The target is a DNA repair protein MmcB-related protein from Alphaproteobacteria: MKHNRNKFLFEKELPIVGQFGAEDITRGVCRYLWSLGYSPLTEFKLTSNRRVDVMGLNSKGFYIVIEVKSSVADFRSDDKWRDYLPFADQMYFAVANGFPIEILPEECGLMIADAYNAAILREAKIVRVNAARRKTQHVQFAKTAASRLYRMDDPRY

The starting design is a 65-residue minibinder: MSEEERERFIDKAVEELRDEGLDSPNFLNFVRFQFRNAPDEELERLAAQLLEQVRRYARLRRRRR

Co-folded model of the target and the binder:
């Protein structure tokens, strides 16, 4: 994910299908998750030091991980997403219209998204995060959220 | 394209998705919203892309059973 970059979307026509950037898909995914009662954090750092594109937490302590793929060129046939599985009660890939979803791992759910919303194409199976990891992850999620809020309230020069 | 022609096209596309086994109200509502907000010149292409995407997926899933 790109940090601290100026976004010039207002200077361009809406992107054609298949050219949505990762920021666009992430926005739609987060809006969808919010509507389901999840609080999303983007670029969430796991205790394993891996970073997920979106981590959602709901009121029951349930974690949903979303990996965003904006183009085929960004997708690599590697298993780094497997490292996320122990930290997720459900795991989805999120892509735009036209993405060749047949190349994505069948073990994960699928969402179709645009910059405004998302919807599930394939439901992710539920594999519960173990109790010790969940307890630690609650602390990490809370600290991450609180830190970002504090920086918004007290921005540095 | 008139508003009535757009709605008939969208209805047909949604029914084709439903025929592929995608009858989740949430997914179909998302698709309707996406198509209703598409520019006229993009609507047919957007729908064709999604239908092809879903049909390829459904065919692969059926053959692997």

The site spans target strands around I112–R122 and the loops and short helix around A96–E106. From binder helix 2, F27 and F30 lie against the strands, and Q34 hydrogen-bonds to target N97 and D114. From helix 3, Q53 hydrogen-bonds to the target's loop backbone, while R56 and R64 pair with target E102 and E106.

All structures and outcomes here are predictions, not experimental results. Each variant is made by editing the reference, the best binder so far.

## F30M and R45W

Carrying F30M and R45W, the binder is predicted to be far weaker than the reference. F30 normally rests on target I112–D114 and N117–A119, while R45 only grazes target V17. The variant cannot be placed reliably, and either edit could be responsible.

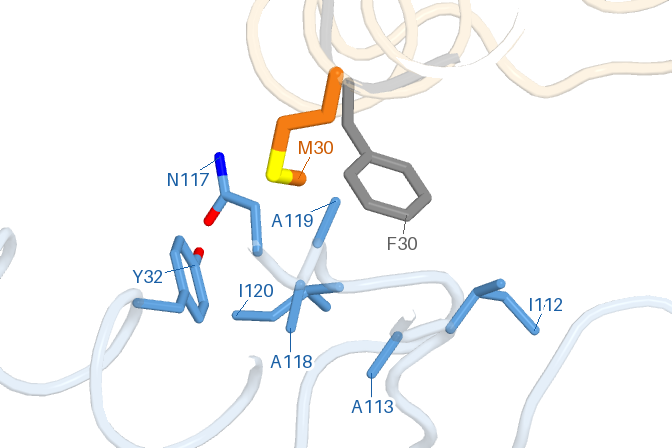
F30M laid onto the earlier pose, with the old side chain gray, the new one orange, and target residues including I112, N117 and A119 blue. The close-ups each come from a single predicted structure, whose polar contacts are dashed; the discussion ignores those that don't recur across predictions.

## F33R, L46Q and L60R

The binder with F33R, L46Q and L60R is a far weaker predicted hit, with no dependable pose. Of the original residues, only L46 sits firmly on the target, against V17 and N97. Making it polar may cost that packing, but the edits are not separated.

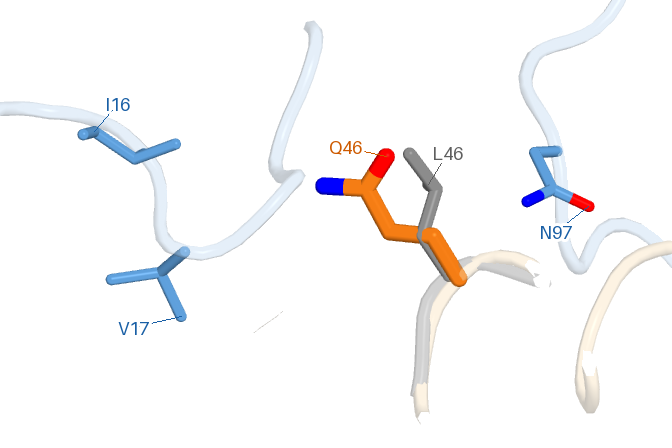
L46Q beside target I16, V17 and N97.

## Q34M

Consider Q34M: relative to the reference, predicted affinity is lowered. Methionine still touches target N97 but cannot replace the amide's hydrogen bonds to N97 and D114. New packing by binder Q49 and L50 apparently does not compensate.

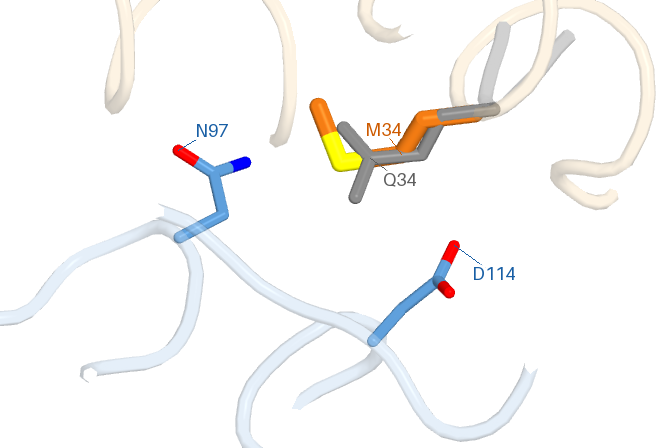
Q34M with target N97 and D114.

## R45K

With R45K, the design is expected to bind more weakly than the reference, and its placement becomes uncertain. The charge is conserved and the arginine only brushes target V17, so the contacts do not explain the loss.

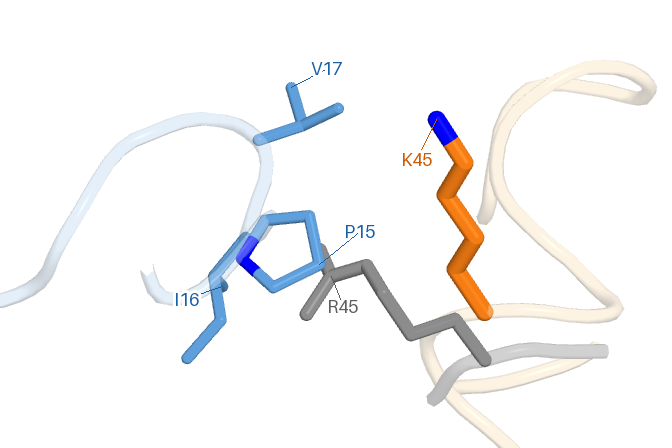
R45K near target P15, I16 and V17.

## N26D, L46Q and Y57E

The variant with N26D, L46Q and Y57E is modelled as a weaker hit. E57 gains a salt bridge to target R122, and Q46 a backbone hydrogen bond to target N97. However, the hydrogen bonds from N26 to target Y32 and from Q34 to target N97 disappear, as does packing on target V17 and I101. The losses may outweigh the gains.

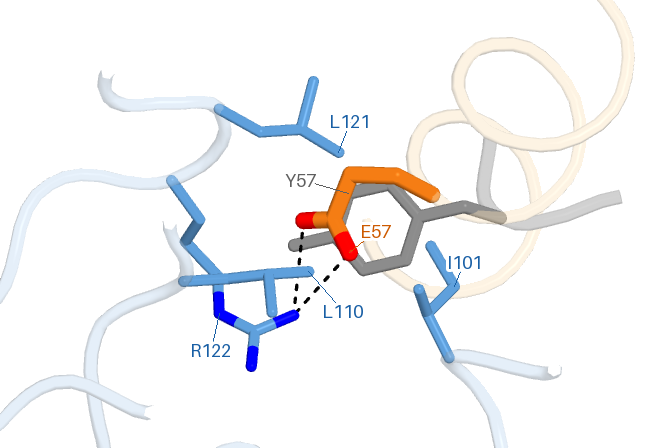
Y57E among target I101, L121 and R122.

## N26D and F33R

Take N26D and F33R, both in helix 2: computed affinity is about unchanged, and the starting design remains the reference. D26 gives up the hydrogen bond to target Y32, and R33 hardly reaches target N117. That bond looks dispensable, unless something else offsets its loss.

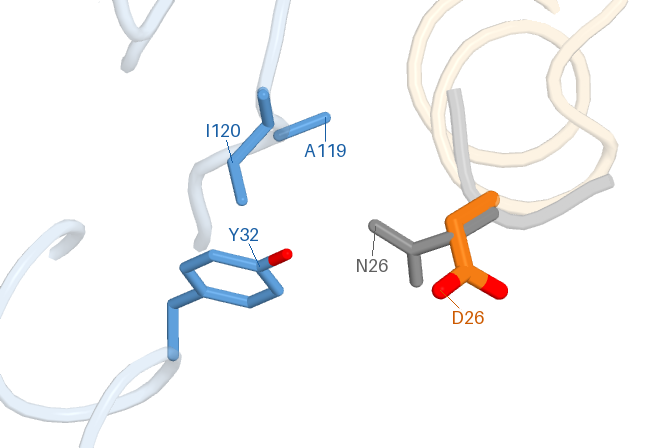
N26D near target Y32, A119 and I120.

## L22I, N26D and F33R

Carrying L22I, N26D and F33R, the binder is predicted to be far stronger, and it becomes the reference. Only the loop edit L22I distinguishes it from the previous variant, so that edit makes the difference in this background.

Curiously, I22 touches target L121 less than leucine does. Meanwhile F27 gains packing on target I120, and Q49 on target N97 and G98. The β-branched side chain may reshape the loop and help seat the helices.

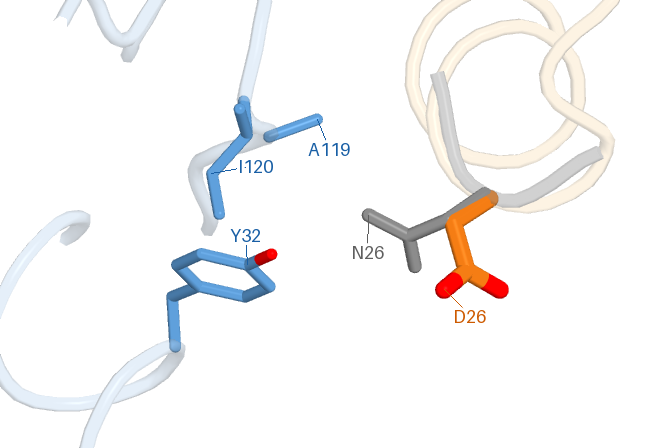
N26D in this variant, with target Y32, A119 and I120.

## F30L, Q53M and Y57F

The binder with F30L, Q53M and Y57F comes out as a far weaker predicted hit, and its pose shifts. L30 retains only target I112 and N117 from the ring's footprint. M53 loses the hydrogen bonds to the backbone of target A96, G98 and F99. F57 keeps the tyrosine's partners, so suspicion falls on the other edits.

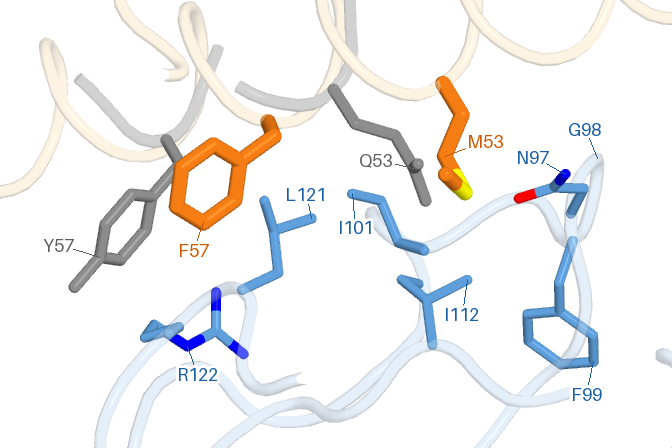
Q53M and Y57F against target N97–F99, I101, I112, L121 and R122.

## F30T

Consider F30T alone: modelled affinity falls sharply, and no reliable pose emerges. Threonine is small and polar, and probably cannot cover the stretch of target strands, from I112 to A119, on which the flat ring rests.

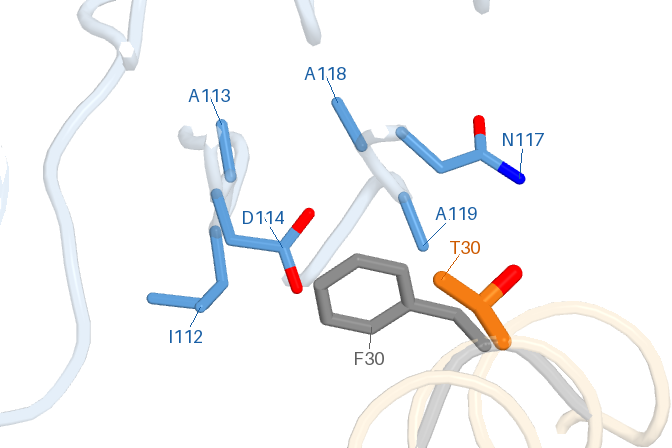
F30T laid onto the earlier pose, with target I112–D114 and N117–A119.

## Q53R

With Q53R, the design is expected to bind far more weakly than the reference. Arginine reaches target P100 and I101 and pairs with E102, but abandons the backbone of target A96, G98 and F99. A salt bridge seems a poor substitute for an amide that fits this loop.

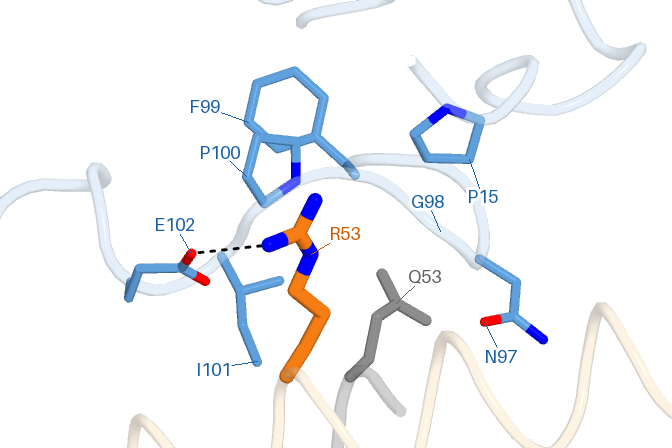
Q53R beside target N97–E102.

## F30A and R56E

The variant with F30A and R56E is computed to be a far weaker hit, with no trustworthy placement. Alanine removes the ring from the target strands, and glutamate puts a like charge where R56 pairs with target E102. Given F30T, losing the ring could suffice.

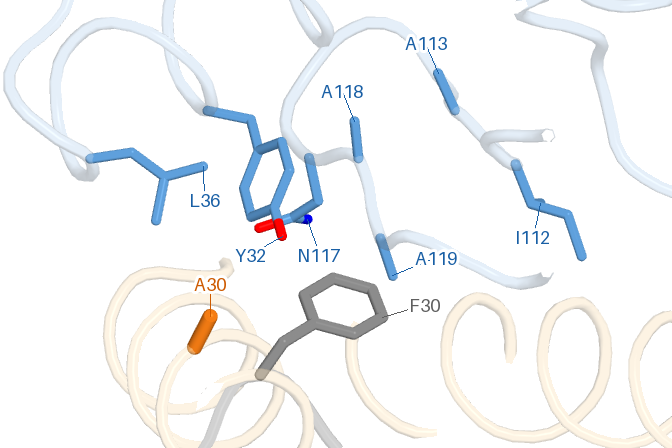
F30A with target residues including I112, A113 and N117–A119.

## R56A

Now take R56A: predicted affinity rises, and this variant becomes the reference. The salt bridge to target E102 goes, and A56 settles against target I101 as binder Y57 leaves it. An exposed ion pair often earns little once desolvation is paid for, and a compact, helix-favoring residue may suit this spot better.

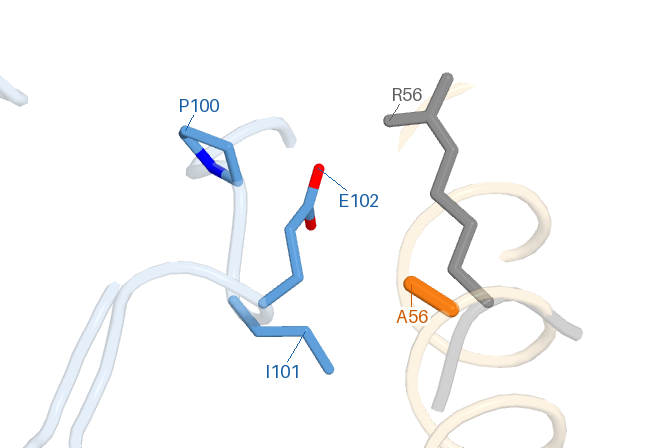
R56A next to target P100, I101 and E102.

## L50M and Y57E

Carrying L50M and Y57E, the binder is predicted to be stronger, and both edits join the reference. M50 keeps the leucine's contact with target I112. E57 still lies along target L121 and R122 and adds a salt bridge to R122, while binder R59 now pairs with target E102.

Charge matching plausibly helps, but neither edit is isolated, and Y57E also appears in an earlier variant that fares worse.

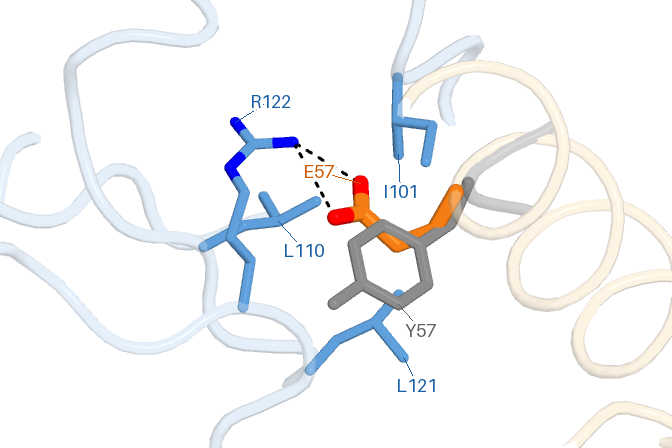
Y57E with target I101, L110, L121 and R122.

## P39L

The binder with P39L is a comparable predicted hit to the reference, and the edit is not kept. Neither proline nor leucine makes lasting contact with the target from this loop, which fits the indifference.

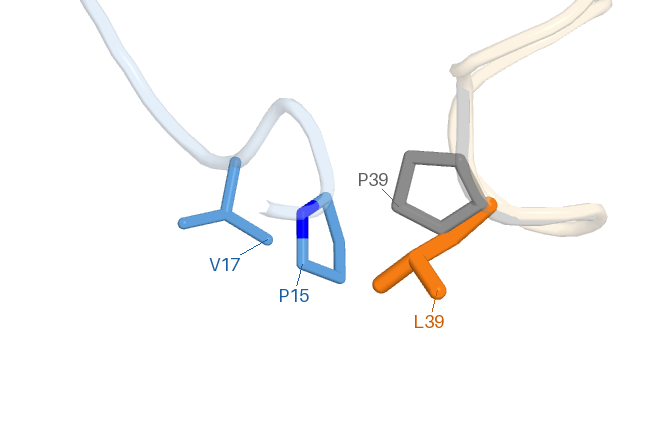
P39L, with the old binder laid onto the new pose, and target P15 and V17.

## F30H, A56K and E57W

Consider F30H, A56K and E57W together: computed affinity drops steeply. H30 hydrogen-bonds to the backbone of target I112 but packs only against N117–A119. K56 gains a salt bridge to target E102, while W57 loses the one to target R122. The more polar ring is a likely contributor, though the other edits also overwrite earlier accepted changes.

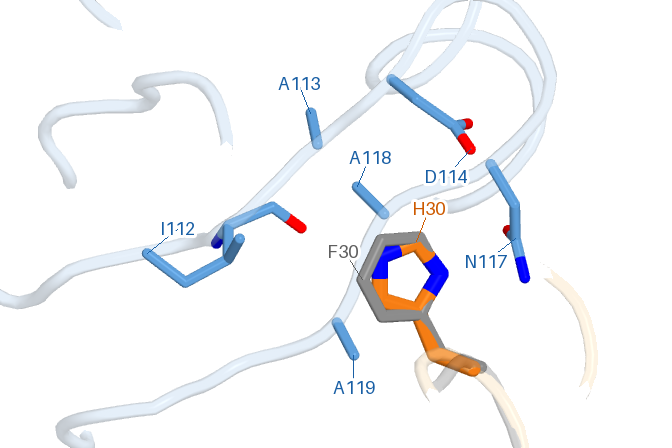
F30H against target I112–D114 and N117–A119.

## F27Y and R59P

With F27Y and R59P, the design is expected to bind far more weakly than the reference. Y27 keeps target I112, A119 and L121 but loses I120, and binder M50 leaves target I112. P59 forfeits the salt bridge to target E102 and probably distorts helix 3. The two effects cannot be disentangled.

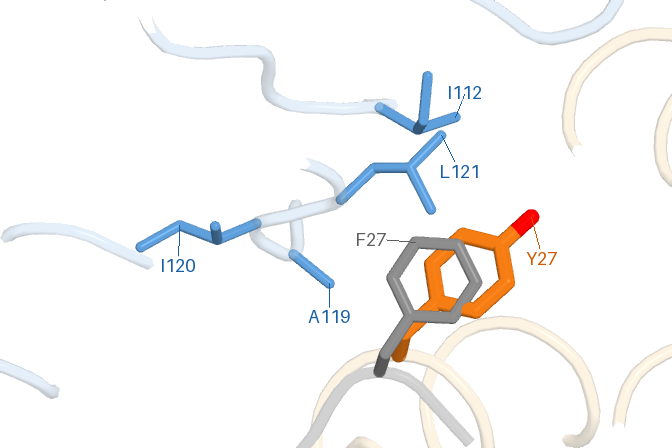
F27Y among target I112 and A119–L121.

## The final design

The best design overall carries L22I, N26D, F33R, L50M, R56A and Y57E. Its interface is modelled with confidence, and it is predicted to bind far better than the start.

Its sequence is: MSEEERERFIDKAVEELRDEGIDSPDFLNFVRRQFRNAPDEELERLAAQMLEQVRAEARLRRRRR

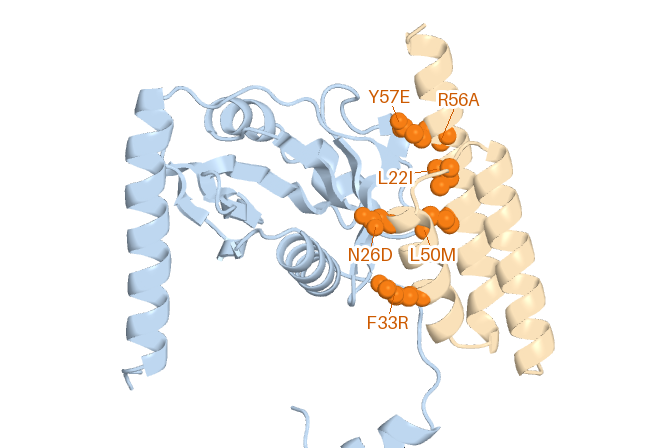
The final complex, with the target pale blue, the binder pale orange, and side chains that differ from the start as orange spheres.

## What this target wants

The predictions favor phenylalanines at binder positions 27 and 30, lying on the target strands around I112 and A119, with the clearest evidence for F30. They also favor glutamines at 34, for target N97 and D114, and at 53, for the backbone of target A96, G98 and F99.

Around that core, they prefer isoleucine at binder position 22 and a small residue at 56, facing target I101. M50 on target I112 and E57 opposite target R122 are favored as a pair, while R59 and R64 meet target E102 and E106.

The predictions argue against shrinking F30, trading either glutamine's hydrogen bonds for hydrophobic contact or charge, and replacing R45, whose role is unexplained. Proline within helix 3 is probably best avoided too. Here an added salt bridge is no guarantee of improvement, and fit appears to matter more.